An arginine in an exposed loop was the landmark of this site, lying against acidic and aromatic side chains on the helix of an 88-residue minibinder. The target was the Arm DNA-binding domain-containing protein of Prevotella dentalis, possibly just one domain of it. Nothing here was measured: the structures were predicted, and every binding outcome was inferred from them.

Target sequence: MTSMQTQLFISAITCNFNLRRPKVDKPTNVYCVIYQNGKQHYFATGLKVMPEQWNKKKQIAMVSNTLTTLDNRNNNILNDKIKQLKGYYQEYIDYLCNNPDDTDKLYKFIYRDI

Starting binder: GRIRYIVRMSKGNYFIRLYLEGNRGEFQVDVPFKGIQSIEDLEDHIEFMIERVEKKRRKGRITEEEAREMVRLLREELERLKAERRAQ

In silico complex, binder last:
Amino acid sequence: MTSMQTQLFISAITCNFNLRRPKVDKPTNVYCVIYQNGKQHYFATGLKVMPEQWNKKKQIAMVSNTLTTLDNRNNNILNDKIKQLKGYYQEYIDYLCNNPDDTDKLYKFIYRDI
Amino acid sequence: GRIRYIVRMSKGNYFIRLYLEGNRGEFQVDVPFKGIQSIEDLEDHIEFMIERVEKKRRKGRITEEEAREMVRLLREELERLKAERRAQ
């Protein structure tokens, strides 16, 4: 694989956070979704959010003075997990720069603390 | 293509991998025991994966027979996991 082919391959890998059930009126699981090699890999965060409190564009839970203290606490915990998983994802991407054929390691990087 | 199945378990991690013969791991379900503690959440996760199989069938990526077999295997594994949890 050429250096340009490697850069294009790695740049096509994405990391997003989606709701399991975005239209329900109760807390729903949040998933870390990584797209590589034409496949979506779904990693449950183990944390939930009310869909109405989810910022779809920014892919984070809302924290504001219009929410209860408990909701803000839970949403901050979720946002901390999202930040942590994005960090693990970036470490994986950095790893691939020197090991471009070793895409099987995705699982090890993302699930290290779950 | 033929459906081939790989079920892997490791302490702290668990996943099911289903794929069609001649393709590498086109569909993967990961269920981490550390992150999913309740049977309800496990059921919701497996149901989510079933929905993804049905979507592939609707788009013509797999046949109806292939989809039925994948769904059967996912449900069977779910029941095995539930039975293991009750035995603890």

That arginine, R20, met binder helix residues D44, F48 and E51, while the binder's third strand reached Y111 on a target helix. Each mutant was made from the best design so far, called the reference, and compared with it.

### V31I

Binder V31, in the third strand, had no lasting contact with the target. Isoleucine was predicted to be neutral and was not kept. It made no steady contact either, probably leaving its extra carbon little to do. Elsewhere, binder F15 met target Y111, and binder G25 lost its backbone hydrogen bond to target K39.

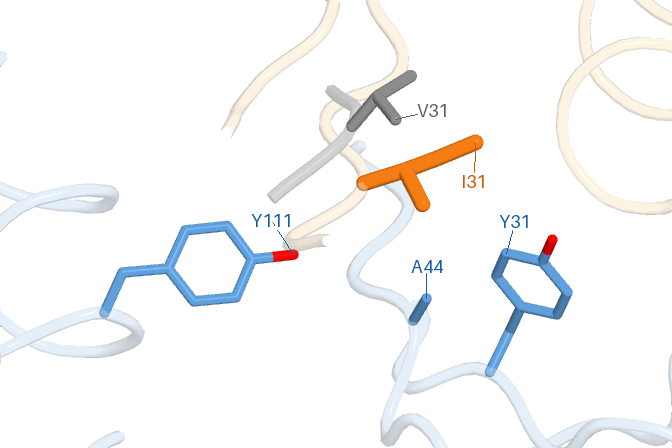
V31I, with the old side chain in gray, the new one in orange, and target Y31, A44 and Y111 in blue. Here and below, any dashes link polar atoms that lie close in one sampled model; the text goes by what most predictions agree on, which may be fewer bonds.

### E26W

E26, in a binder loop, only grazed target K39. With tryptophan there, the mutant matched the reference in silico and was set aside. W26 hydrogen-bonded to K39 through its backbone, an interaction that requires no indole ring.

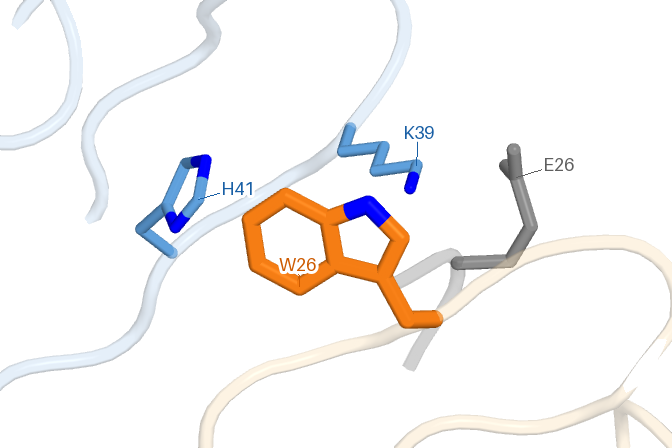
E26W beside target K39 and H41.

### R52W

From the binder helix, R52 hydrogen-bonded to target Q40 and rested against Y42. The modelled interface deteriorated with tryptophan. W52 still lay against Y42, but the Q40 bond disappeared, as did the bond from binder G25 to K39. Aromatic bulk apparently could not replace arginine's polar reach.

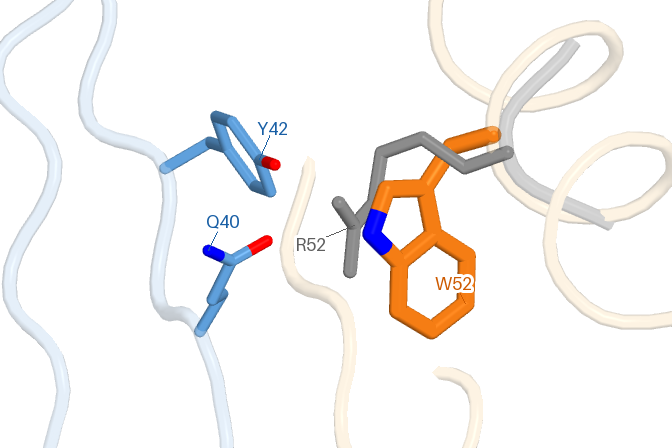
R52W with target Q40 and Y42.

### E26D

This substitution shortened the loop glutamate that brushed target K39, preserving its charge. It was predicted to be neutral, so the reference stood. The backbone of D26 bonded to K39 while that of G25 let go, plausibly an even trade.

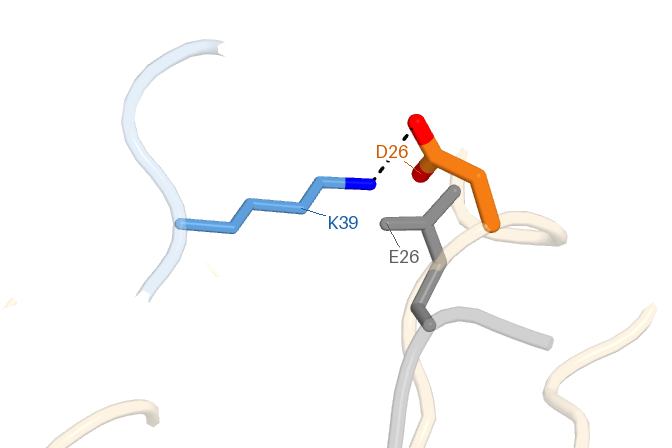
E26D near target K39, with the old binder laid onto the new pose.

### Q28D

Binder Q28, on the third strand, made only glancing contact with target H41. Aspartate left the modelled interface about as good as before and was not retained. D28 skimmed K39 in a shifted pose, where binder P32 gained packing against Y42 and a main-chain hydrogen bond with A44. Binder D30 exchanged its Y111 contact for a hydrogen bond to Y107. These rearrangements seem to have balanced out.

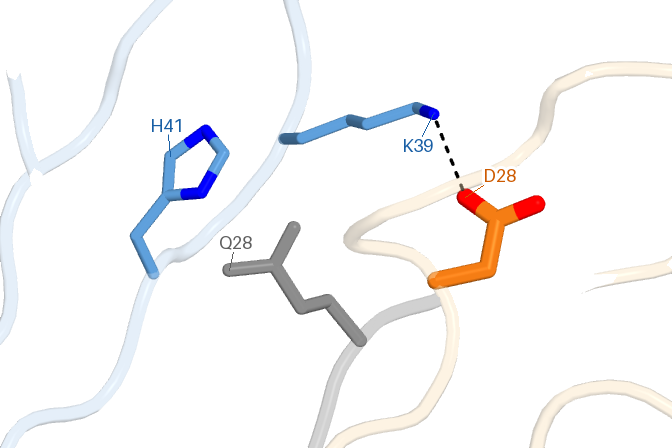
Q28D with target K39 and H41.

### D41E

D41, on the binder helix, formed a salt bridge with target K48. The glutamate mutant underperformed in silico. E41 lost the bridge and only brushed target G46. Since the charge was unchanged, the extra methylene probably put the carboxylate out of position.

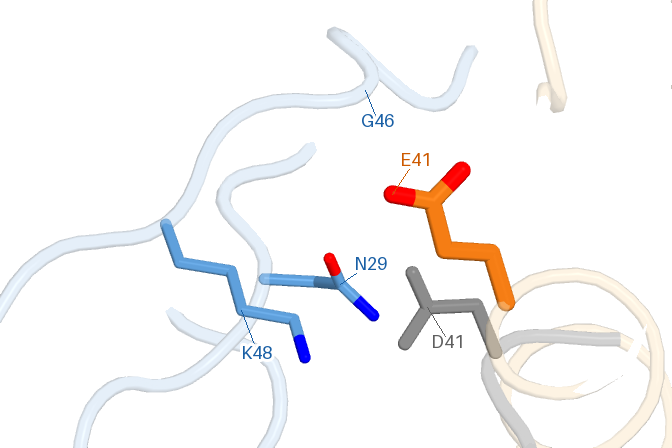
D41E with target N29, G46 and K48.

### D44K

Binder helix residue D44 formed salt bridges with target R20 and R21, and also held R20 through packing and a backbone hydrogen bond. Lysine was predicted to be strongly deleterious. The binder could no longer be placed reliably, most likely because a positive charge now faced the arginines.

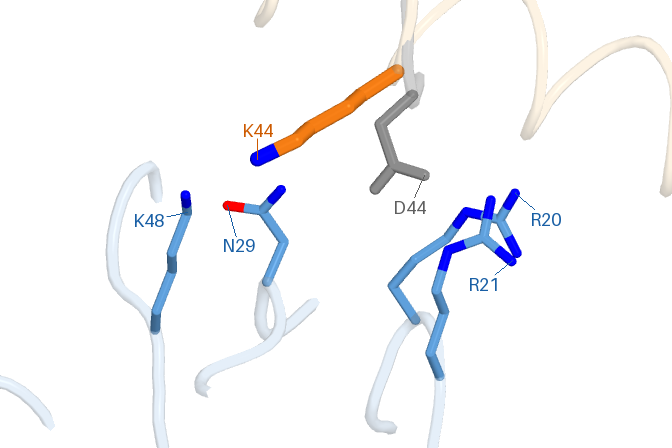
D44K laid onto the earlier design's pose, with target R20, R21, N29 and K48.

### E47R

A helical turn further along, binder E47 sat at the fringe of target R20 and R21. With arginine in its place, the modelled interface deteriorated sharply, and no dependable pose emerged. Repulsion is the likely explanation, since charges can act on each other without close packing.

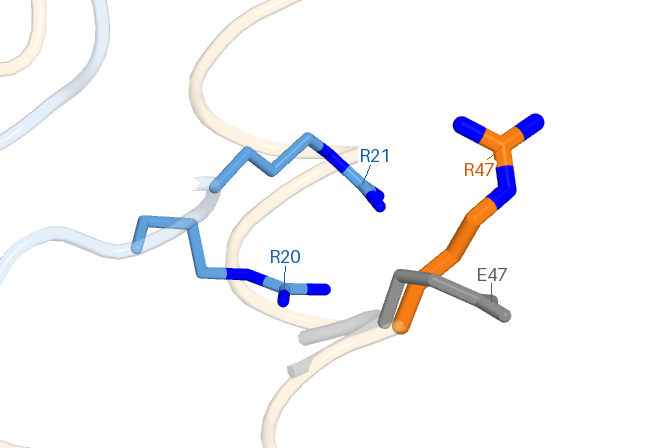
E47R beside target R20 and R21.

### D44N

Asparagine preserved the approximate shape of binder D44 while removing the charge that paired with target R20 and R21. This mutant underperformed by a wide margin in silico. Its placement was uncertain, suggesting that the position needed a negative charge and that merely avoiding a positive one was insufficient.

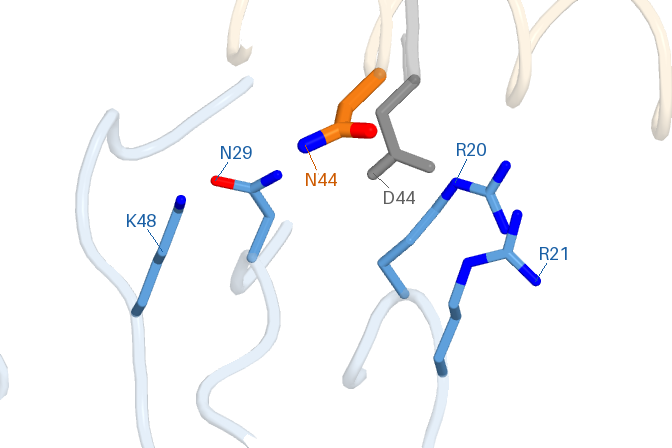
D44N with target R20, R21, N29 and K48.

### F48M

F48, on the binder helix, nestled against target R20, Y31 and Y42. Methionine was predicted to be neutral, and phenylalanine stayed. M48 touched the same residues, so a flexible hydrophobic chain could apparently fill this space about as well as the ring.

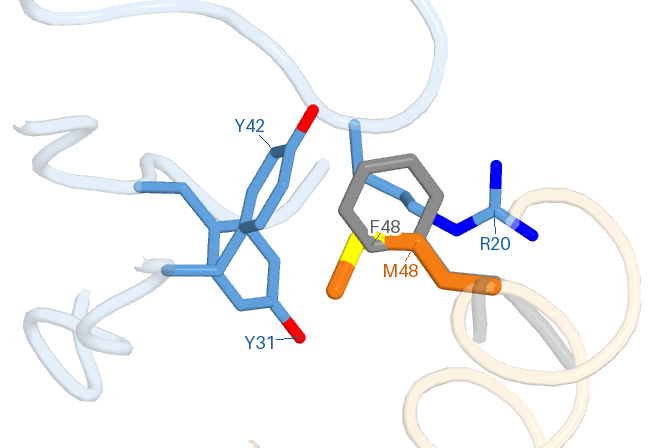
F48M among target R20, Y31 and Y42.

### F48Y

Tyrosine added a hydroxyl to the binder ring lying against target R20, Y31 and Y42. The mutant outperformed the reference in silico and replaced it. Y48 kept those neighbours, but the pose moved: binder K34 reached Y111, D30 left Y111 to hydrogen-bond with Y107, and G25 released K39. No hydrogen bond appeared for the hydroxyl itself, so the benefit may have come from reseating the binder.

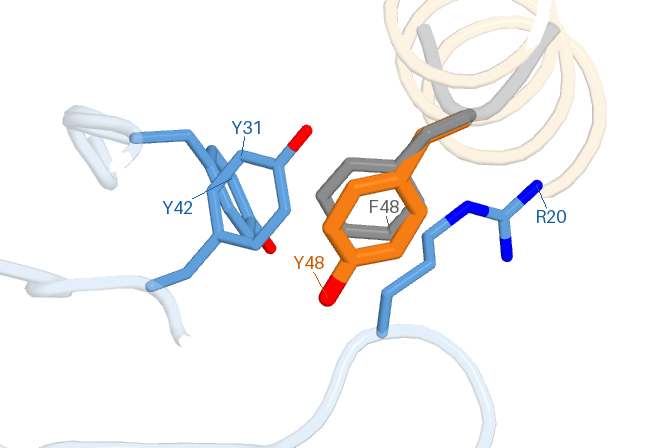
F48Y among target R20, Y31 and Y42.

### D30Y

In the F48Y reference, D30 on the binder's third strand leaned on target Y107 and hydrogen-bonded to it. Tyrosine was predicted to be deleterious. Y30 contacted F43, Y107 and Y111 but lacked the hydrogen bond. As the pose shifted, binder N13 met I114, while binder K34 and I36 came away from Y111 and A44, respectively. The added bulk may have displaced more useful interactions than it supplied.

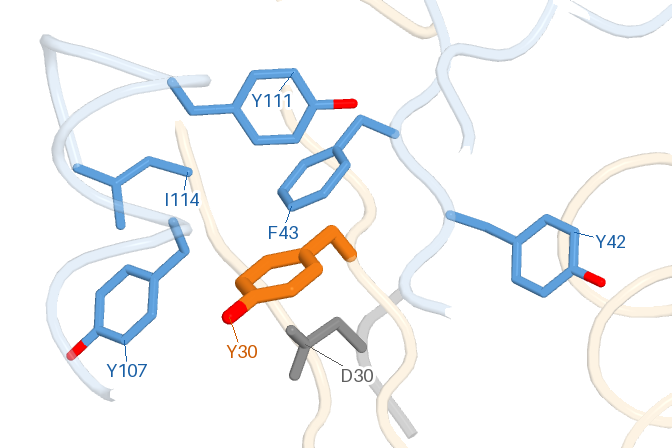
D30Y with target F43, Y107 and Y111, the old binder laid onto the new pose.

### I3V

Binder I3, in the first strand, did not consistently touch the target. Trimming it to valine made no appreciable difference in silico, and the reference was unchanged. V3 also stayed clear of the interface, which probably explains the indifference.

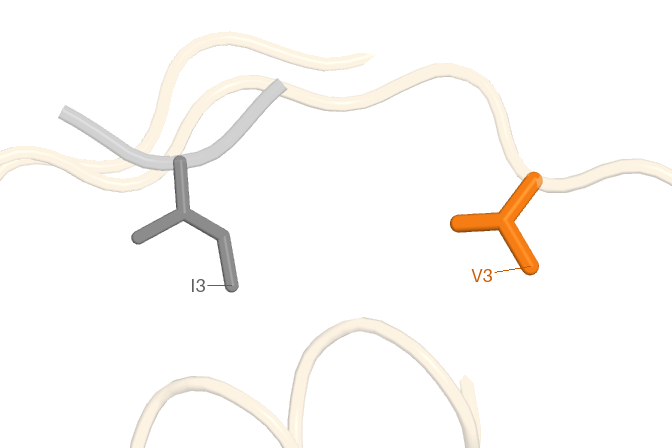
I3V, with the old binder laid onto the new pose and no target residue near enough to draw.

### K34S

K34, on the binder's third strand, lay against target Y111 and D113 and formed a salt bridge with the latter. The modelled interface deteriorated on substitution with serine. S34 held no persistent contact and the pose moved, presumably because serine lacked both the reach and the charge of lysine.

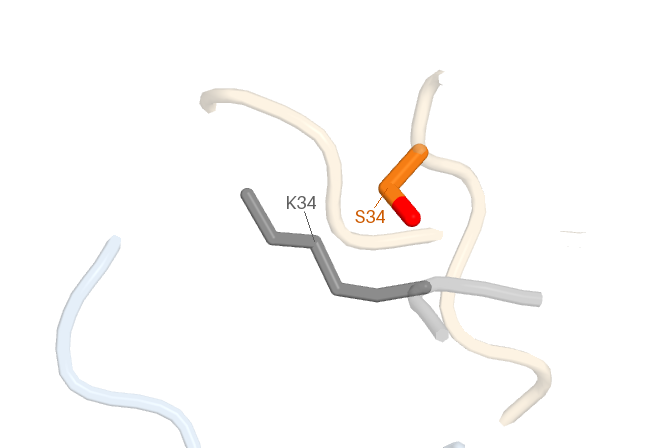
K34S, with the old binder laid onto the new pose and no target residue within drawing range.

### D41E on the F48Y background

Binder D41, still paired with target K48, was lengthened to glutamate in the current reference. The substitution was predicted to be severely deleterious. No trustworthy pose remained, again consistent with a salt bridge sensitive to side-chain length. The contacts did not explain why the penalty was larger here.

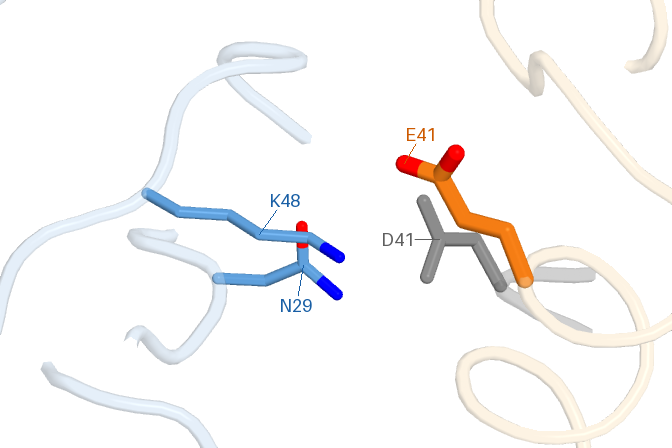
D41E with target N29 and K48.

### D30P

Proline replaced binder D30, which touched and hydrogen-bonded to target Y107. In silico, the mutant underperformed badly, yielding no convincing arrangement of the complex. Like tyrosine, proline removed the carboxylate, and its constrained backbone, lacking an amide hydrogen, may also have distorted the strand.

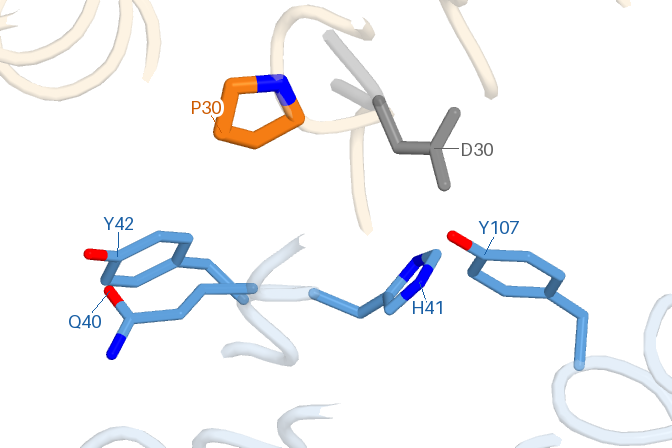
D30P laid onto the earlier design's pose, with target Q40, H41, Y42 and Y107.

### D44G

Glycine removed the binder side chain that rested on target R20 and bridged to R20 and R21. A large deterioration of the modelled interface followed, with no well-defined pose. Glycine can weaken a helix, but loss of the negative charge was common to all the D44 mutants and is the simpler explanation.

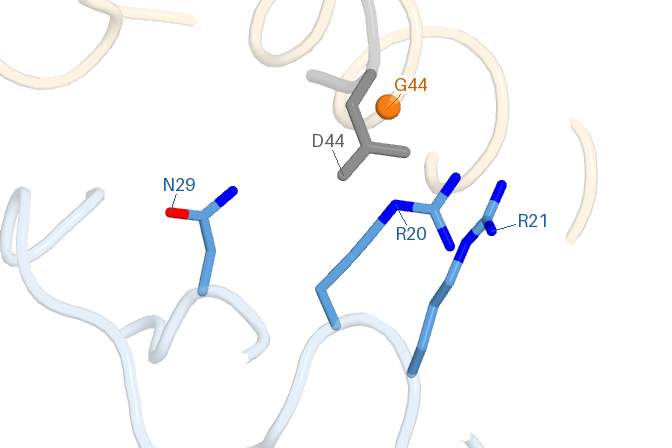
D44G with target R20, R21 and N29.

### P32R

Binder P32, on the third strand, sat against target Y42, F43 and Y111. Arginine was predicted to be beneficial and was carried forward. R32 formed main-chain hydrogen bonds with Y42 and A44, lay along F43, Y107 and Y111, and hydrogen-bonded to Y107. Replacing proline restores a backbone amide hydrogen, which probably helped the binder strand pair with the target's, although this mutant could not separate backbone from side-chain effects.

Further hydrogen bonds linked binder R17 to Y107, D30 to the Y42 backbone, and D44 to N29. In exchange, binder D30, I36 and M49 lost their packing against Y107, A44 and Y42, respectively.

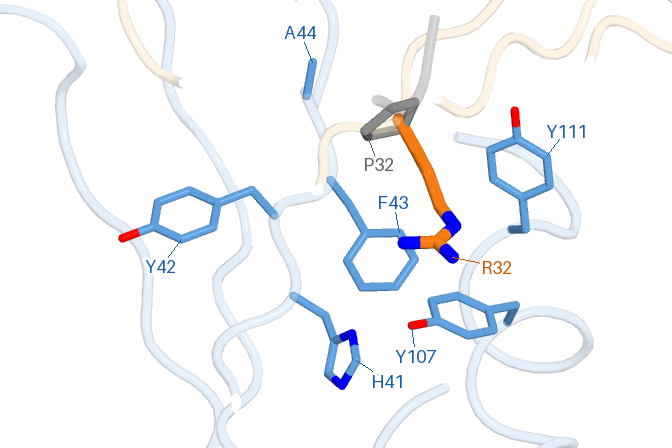
P32R with target Y42, F43, A44, Y107 and Y111.

The best design overall was P32R/F48Y, which far outperformed the starting binder in silico and had a confidently predicted interface.

Final binder: GRIRYIVRMSKGNYFIRLYLEGNRGEFQVDVRFKGIQSIEDLEDHIEYMIERVEKKRRKGRITEEEAREMVRLLREELERLKAERRAQ

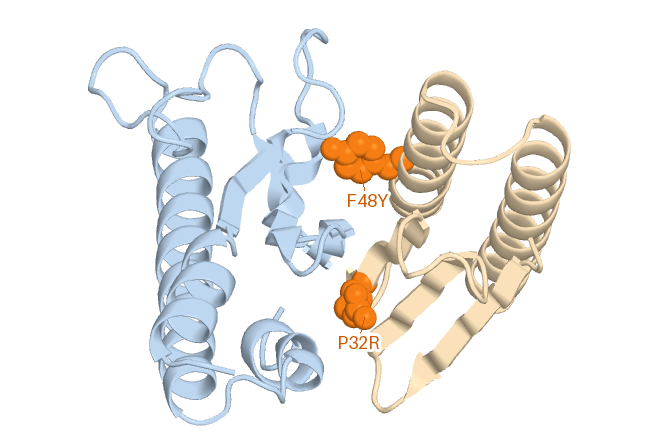
The whole final complex, with the target in pale blue, the binder in pale orange and the P32R/F48Y side chains as orange spheres.

### What the predictions favor

The predictions favor an acidic helix face opposite the target's basic residues. In the final model, binder D44 and E47 paired with R21, E51 with R20, D41 with K48, and E40 with K26, though E40 and E51 were never varied. Beside these acids, binder position 48 suited a large side chain against R20, Y31 and Y42, with tyrosine preferred to phenylalanine or methionine.

Along the binder's third strand, they favor backbone pairing with target Y42 and A44, with arginine at 32 extending across F43, Y107 and Y111. Aspartate at 30 supplied hydrogen bonds, and lysine at 34 reached the target's C-terminal loop.

The changes to avoid, on these predictions, are removing the charge at 44, putting a positive charge at 44 or 47, lengthening D41, shortening K34 to serine, placing tyrosine or proline at 30, and putting tryptophan at 52. The substitutions tried at binder positions 3, 26, 28 and 31 were tolerated but offered no computed gain.